# Side-chain preferences of a minibinder against a Pseudonocardia UbiC-associated domain

A tryptophan, set in a loop among charged neighbours, was the most distinctive residue of the site examined here. It belonged to the target, a UbiC transcription regulator-associated domain-containing protein from Pseudonocardia, against which a 78-residue minibinder was varied. All structures and binding outcomes described here were computed predictions, not assay results.

Target sequence: MSHPTSVHGLRRDQDRLIRLLRDSDSATKTLSGWTGSPINLRMVSRRDDMLADSEFADLDLWRTAPVQRREVCLLDARGTVLSAATSVVVLSRLPRAAASELCETDIPLGLVLARLQVRRHTLEVIRKAWAGGEETEVLFEVTARMDIGGIPVAMVHEKYTEDAVHSAVPEAQP

Starting binder sequence: DDDDDEDFAIIIKKYRKFQELRRRYLENKKQGKDNKEIRKELKKAIKDLKDFIKSSDDSDHYKDEYEEALDFFKEIKK

In silico complex, binder last:
Amino acid sequence: MSHPTSVHGLRRDQDRLIRLLRDSDSATKTLSGWTGSPINLRMVSRRDDMLADSEFADLDLWRTAPVQRREVCLLDARGTVLSAATSVVVLSRLPRAAASELCETDIPLGLVLARLQVRRHTLEVIRKAWAGGEETEVLFEVTARMDIGGIPVAMVHEKYTEDAVHSAVPEAQP
Amino acid sequence: DDDDDEDFAIIIKKYRKFQELRRRYLENKKQGKDNKEIRKELKKAIKDLKDFIKSSDDSDHYKDEYEEALDFFKEIKK
């Protein structure tokens, strides 16, 4: 075991988690594997809205469209907050049953989309510098686009906590 | 049920065709290239998408897909 020079080990774990998120079609599945825990959703808000002009290009839209905006937290079984996420979903680009599920239940977006063989494309990762002497709860942020059948259906913005990085299950011997 | 999944798959395929043509149209426009043939293909793809969605039991749910495409076509005809 390396020295607990926490900055060095933290960056290694952070880089590994980021790599796993880039390579996965599901943040929920990635976090479940990372933590060795079932992942629970806490719905913070869900609302109908219209797509903002700045969001058109990411979702390959020429004009505004009705969307659902969602704010959630993903937690491990112990209630540790692993991430806070916001998302924008173009409901008309989903099967009606899936759109209804997103409107009527608290099933995580990633799980609904997984059944539709979603592909997740990481567009940006912003690492928060630990500078200025104050720790922040958020270590990095991920912006991703969710595609079904090659069509963008959602954008997600995910803020990952220091606790998420520290919640890795111990690596088994290779 | 299975019919909903089948309709969705067909709609997505037709919408992808529209998106591909739109991408090519915009790229040609940036390069100053002719778009006469792509406009013809766009008109056909949009009509095909619209006709299928209007025949669907869930047409009200999917109509934004073809309405967006129609609005795009109106703009490029100007």
């Amino acid at each position: 075991m390396s020295h607990p020079t926490s900055v060095h080990g933290l960056r290694r774990d952070q880089d590994r988690l980021i790599r796993l998120l880039r390579d996965s079609d599901s943040a929920t599945k990635t976090l479940s594997g990372w933590t060795g825990s079932p992942i629970n959703l806490r719905m913070v808000s869900r609302r109908d809205d219209m797509l903002a002009d700045s969001e058109f290009a990411d979702l390959d839209l020429w004009r505004t469209a009705p969307v659902q905006r969602r704010e959630v937290c993903l937690l491990d079984a112990r209630g540790t907050v692993l991430s806070a996420a916001t998302s924008v979903v173009v409901l008309s680009r989903l099967p009606r049953a899936a759109a209804s599920e997103l409107c009527e239940t608290d099933i995580p977006l990633g799980l609904v989309l997984a059944r539709l063989q979603v592909r997740r494309h990481t567009l940006e990762v912003i690492r928060k510098a630990w500078a200025g002497g104050e720790e922040t709860e958020v270590l990095f942020e991920v912006t991703a686009r969710m595609d079904i059948g090659g069509i963008p259906v959602a954008m997600v913005h995910e803020k990952y906590t220091e606790d998420a990085v520290h919640s890795a299950v111990p690596e088994a011997q290779p | 049920d299975d019919d909903d999944d089948e309709d969705f798959a067909i709609i997505i395929k037709k919408y992808r065709k529209f998106q591909e043509l739109r991408r090519r149209y915009l790229e040609n426009k940036k390069q100053g290239k002719d778009n006469k043939e792509i406009r013809k293909e766009l008109k056909k793809a949009i009509k095909d998408l619209k006709d299928f969605i209007k025949s669907s039991d869930d047409s009200d749910h999917y109509k934004d897909e073809y309405e967006e495409a129609l609005d795009f076509f109106k703009e490029i005809k100007k």

On the target, the tryptophan, W62, shared its loop with D60, L61 and R63. The site also took in the stretch from L91 to A99, including R93 and R96, and a largely nonpolar patch at I148, G149 and I151. The binder met these regions with its first and third helices and a loop. A script chose the mutations, and each trial was compared with the parent sequence, meaning the best design up to that point.

## The surface around target P95 and the W62 loop

Under F8->V, the predicted affinity of the binder fell sharply. In the first helix, F8 had rested against target R93, L94, P95 and I148, whereas the valine variant could not be placed on the target with confidence. A short, branched side chain probably could not span the surface covered by the aromatic ring.

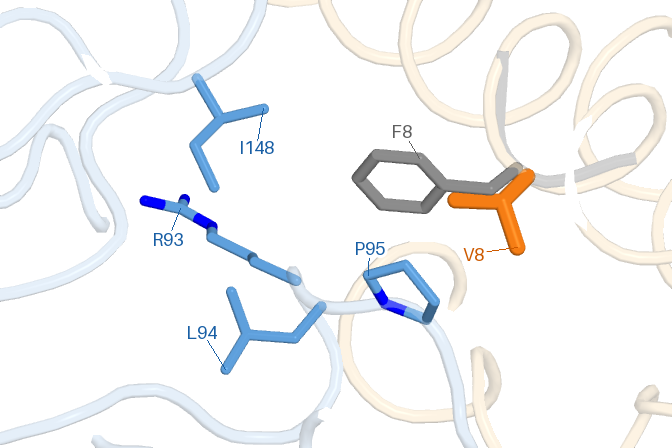
F8->V, laid onto the parent's pose beside target R93, L94, P95 and I148, with the old side chain gray, the new one orange and target residues blue. Here and below, any dashes link polar atoms that lie close in one sampled model; the text follows the consensus of the predictions, so the two can differ.

All told, the E75->D variant was predicted to bind about as well as the parent. In the third helix, E75 had lain against target W62, which the shorter aspartate hardly reached. That contact seemed dispensable, although new hydrogen bonds from binder R22 and Y62 to the target backbone may have offset its loss.

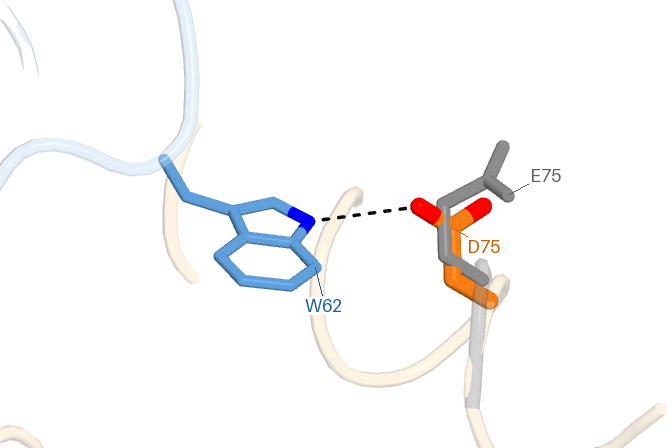
E75->D beside target W62.

With the parent sequence as the baseline, F72->E lowered predicted affinity. The third-helix phenylalanine had packed against target W62. Glutamate kept that contact and added a hydrogen bond, but it brought a negative charge close to target D60, whose salt bridge with binder R22 disappeared. Repulsion and the loss of an aromatic partner for the tryptophan were both plausible causes.

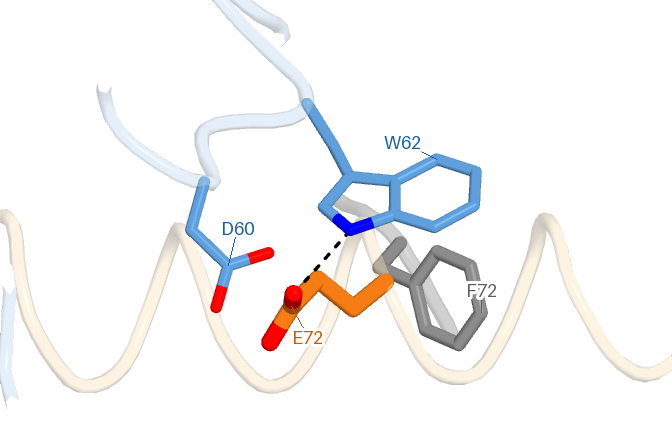
F72->E beside target D60 and W62.

What D71->R did to modelled binding was weaken it greatly. The neighbouring D71 had touched target W62 and formed a salt bridge with target R63. Arginine still touched both residues but set one positive charge against another, and binder E68 lost its salt bridge to target R93. Repulsion from R63 was the likeliest explanation.

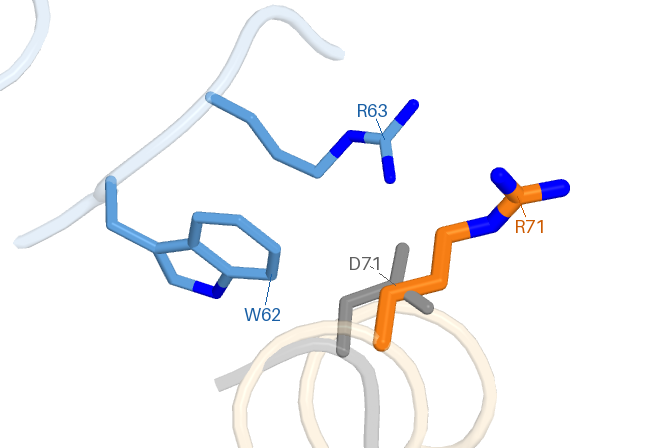
D71->R beside target W62 and R63.

## The G149 edge and the surroundings of target R96

Under R16->K, predicted affinity hardly moved. From the first helix, R16 had hydrogen-bonded to the backbone of target G149 and lain against G149 and I151. Lysine kept the hydrogen bond and the I151 contact, as might be expected of another long, basic side chain.

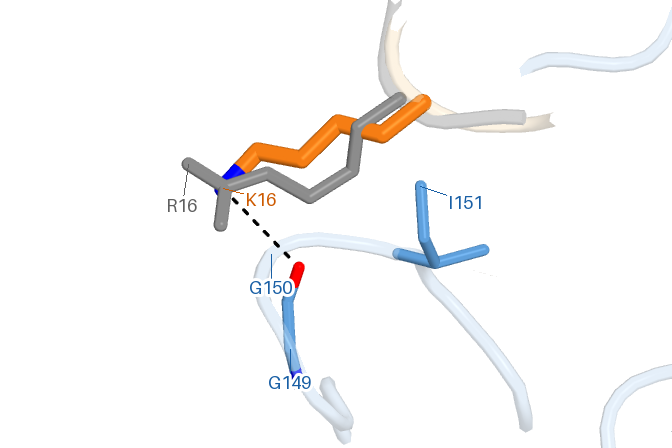
R16->K beside target G149, G150 and I151.

The D60->N variant of the binder was, on balance, predicted to bind no differently. Neither residue at this third-helix position held a lasting contact with the target, so removing the charge had little to disturb. Elsewhere, binder D4 gained contacts with target P95, R96 and A97, without evident benefit.

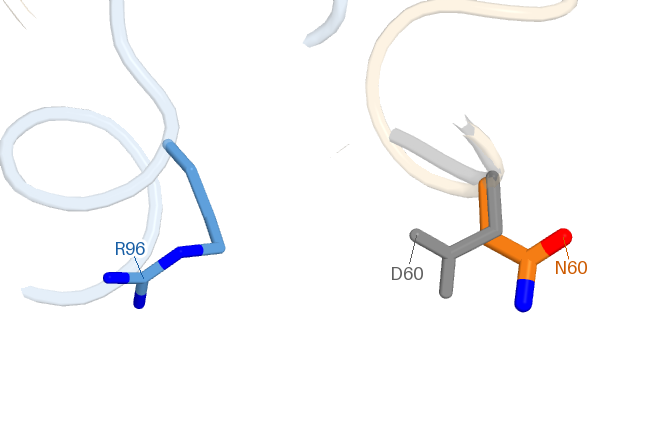
Binder D60->N near target R96.

Relative to the parent sequence, H61->S greatly lowered predicted affinity. H61, in the third helix, had hydrogen-bonded to the backbone of target L91 and L94 while resting against R96. With serine, no reliable arrangement of the complex emerged. Its hydroxyl can form hydrogen bonds, but it probably lacked the reach to replace the histidine ring.

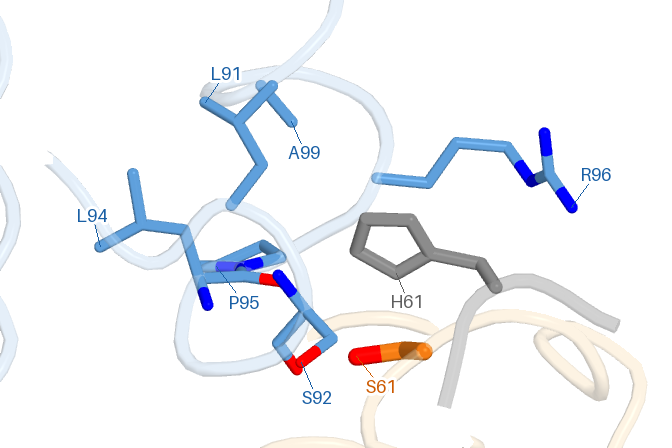
H61->S, laid onto the parent's pose beside target L91, L94 and R96.

The computed effect of D58->Y on binding was to weaken it. From the binder's loop, D58 had both touched target R96 and formed a salt bridge with it; tyrosine retained only the packing. The salt bridge between binder E68 and target R93 was lost as well. The result suggested that R96 was better served by a negative charge than by added bulk.

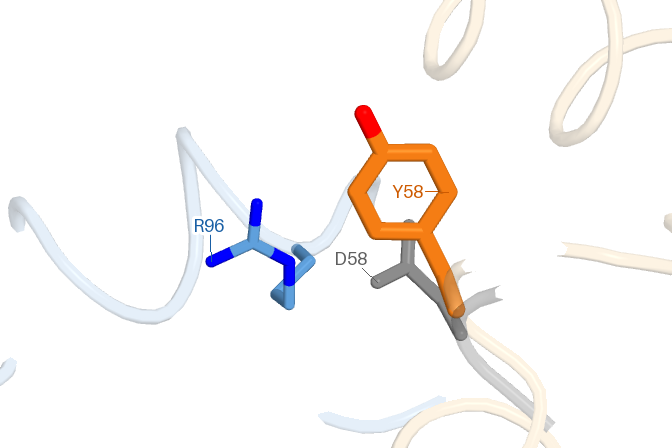
D58->Y beside target R96.

Under H61->L, predicted affinity dropped steeply. Leucine approaches histidine in size, but its side chain could not supply the hydrogen bonds to target L91 and L94, and again no dependable complex was obtained. Taken with the serine result, this implied that the position needed both reach and polar groups, properly oriented.

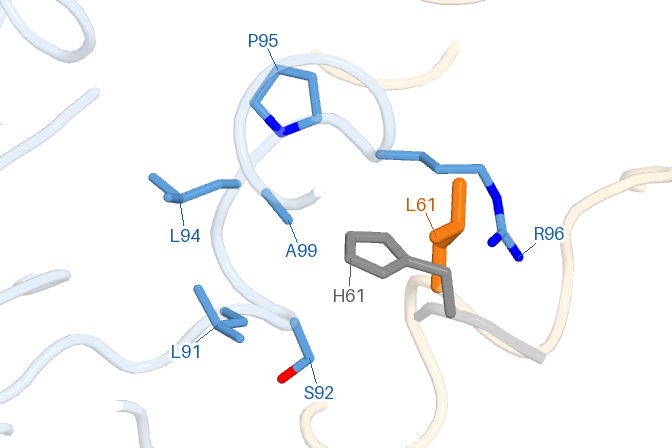
H61->L, laid onto the parent's pose beside target L91, L94 and R96.

## Target I151, S92 and R93

All told, the I12->L variant was predicted to bind more strongly, and it became the parent sequence. In the first helix, isoleucine had touched target G149 and I151, while leucine touched only I151. Binder Y62 gained a hydrogen bond to the backbone of target R96, but binder E65 lost its hydrogen bonds to target S92 and R93 and its salt bridge with R93. These contacts did not readily explain the gain. Leucine generally suits a helix better than isoleucine, which may have contributed.

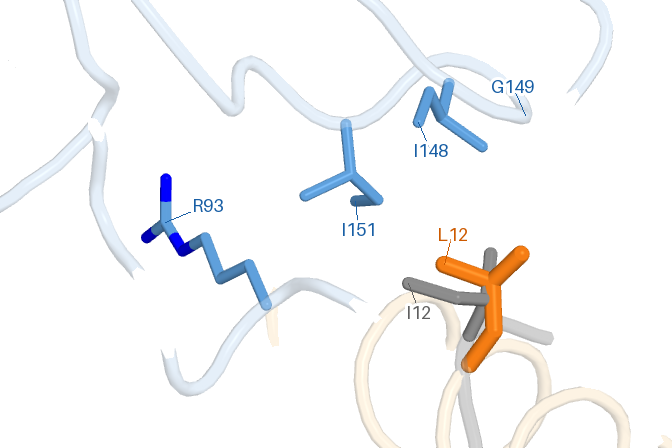
I12->L beside target R93, I148, G149 and I151.

With this new parent as the baseline, E65->N raised predicted affinity and was carried forward alongside I12->L. In the leucine background, the third-helix glutamate had merely rested against target R93. Asparagine instead hydrogen-bonded to the backbone of target S92, and binder D64 gained a salt bridge with target R63. A short, neutral amide, able to donate a hydrogen bond, apparently fitted better than a carboxylate that no longer paired with the arginine.

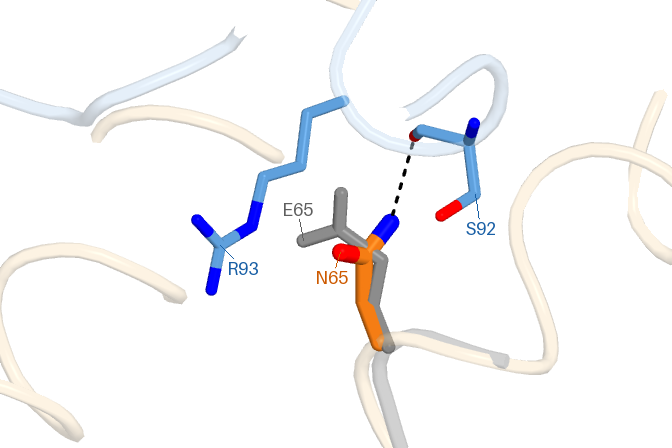
E65->N beside target S92 and R93.

## Target R63 and D60

D64->E left modelled binding essentially as it was. Glutamate preserved the salt bridge from the third helix to target R63 and added a contact with target P66. The flexible arginine seemed to accommodate an acid of either length.

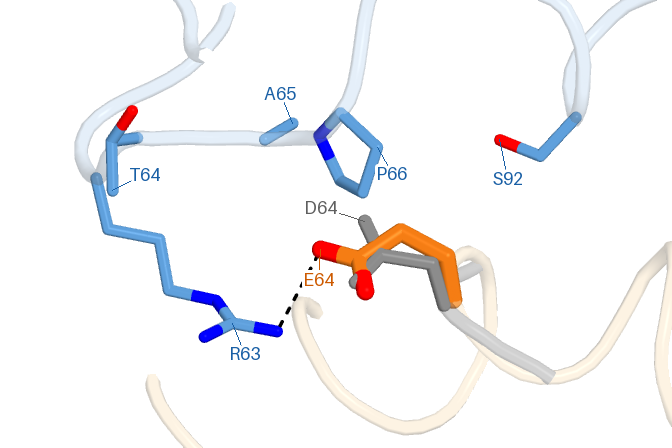
D64->E beside target R63, P66 and S92.

Under D71->A, predicted affinity stayed near that of the parent. Alanine touched target R63 but gave up the aspartate's salt bridge to it and the contact with target W62; binder D64 also lost its bridge to R63. These ion pairs therefore appeared optional. Although the parent had changed in between, the comparison suggested that D71->R had suffered from the charge or bulk it introduced, more than from the missing acid.

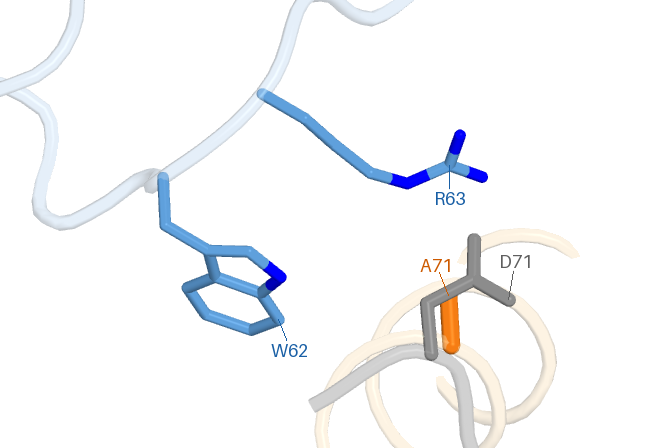
D71->A beside target W62 and R63.

Overall, the Q19->R variant was expected to bind much as the parent did. In the first helix, glutamine had hydrogen-bonded to the backbone of target D60. Arginine formed a salt bridge with D60, lay against D60 and I151, and hydrogen-bonded to the backbone of target G150. The richer contacts brought no clear advantage, perhaps because desolvating and ordering a long, charged side chain offset them.

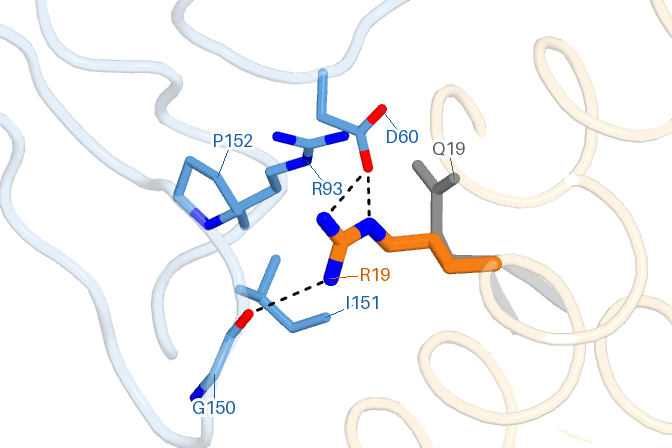
Q19->R beside target D60, G150 and I151.

## The first helix from target G149 to R96

Against the parent sequence, R16->S kept predicted affinity roughly at baseline. Serine only grazed target G149 and I151 and lost the hydrogen bond to the G149 backbone, while binder E68 gained a backbone hydrogen bond to target W62. The G149 bond, which lysine had preserved, thus seemed unnecessary.

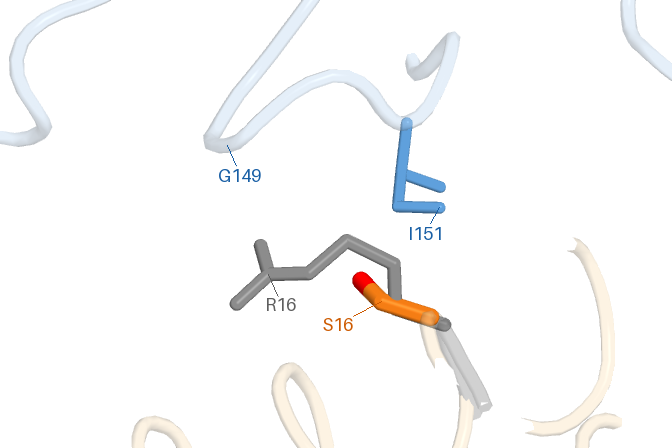
R16->S beside target G149 and I151.

What D4->V did to computed binding was leave it about the same. Near the start of the first helix, D4 had touched target R96 and hydrogen-bonded to the backbone of R96 and A97. Valine made no persistent contact. The aspartate's interactions had been absent from the starting design and were probably peripheral.

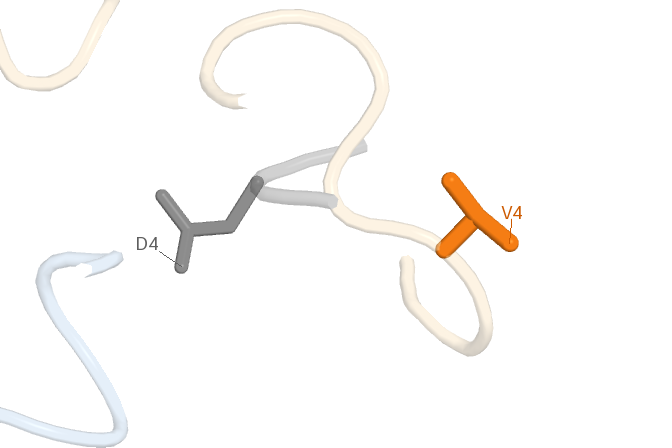
D4->V, with the parent binder laid onto the new pose and no target residue near enough to be drawn.

Under F8->D, predicted affinity moved far downward. Aspartate touched target P95 and hydrogen-bonded to the backbone of R96, but lost the ring's contacts with R93, L94 and I148. Binder L12 exchanged target I151 for R93 and P95, and binder Q19 lost its hydrogen bond to target D60, suggesting that the helix had shifted. As with valine, a smaller side chain seemed unable to seat it properly.

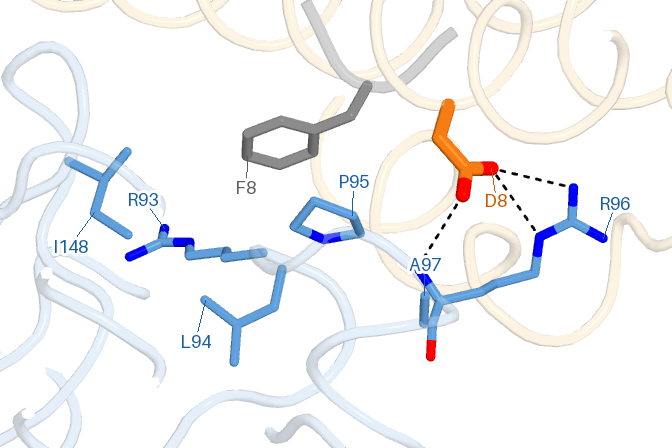
F8->D beside target R93, L94, P95, R96 and I148.

## The assembled interface

The best design carried I12->L + E65->N. It was predicted to bind far more strongly than the starting sequence, with a confidently modelled interface.

Final binder sequence: DDDDDEDFAIILKKYRKFQELRRRYLENKKQGKDNKEIRKELKKAIKDLKDFIKSSDDSDHYKDNYEEALDFFKEIKK

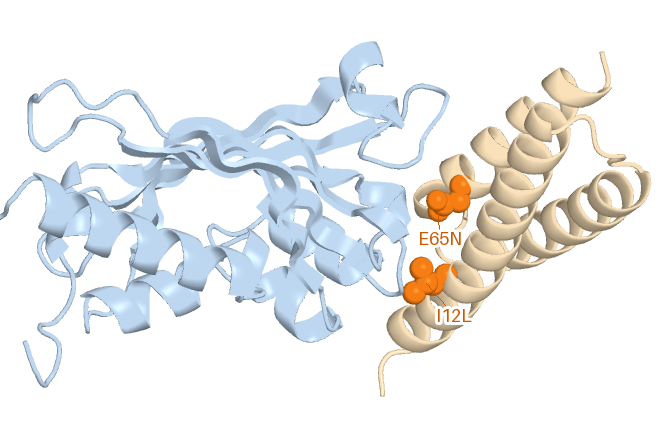
The whole final complex, with the target pale blue, the binder pale orange and the side chains that differ from the start as orange spheres.

The predictions favored, above all, keeping F8 and H61 of the binder: a large aromatic ring across target R93, L94, P95 and I148, and a polar ring reaching the backbone of target L91 and L94. They also favored leucine at position 12 against target I151, asparagine at 65 beside target S92, an acid at 58 facing target R96, and phenylalanine at 72 against target W62. Binder Y15 and E68 engaged target R93 in both the starting and final designs, but were never varied.

Binder positions 4, 16, 19, 60, 64 and 75 tolerated the substitutions tried, and position 71 accepted alanine, so a contact in the model was not necessarily an important one. The changes to avoid, according to the predictions, were shrinking F8, replacing H61 with a small or nonpolar residue, trading the acid at 58 for tyrosine, and placing like charges together, whether a base at 71 near target R63 or an acid at 72 near target D60.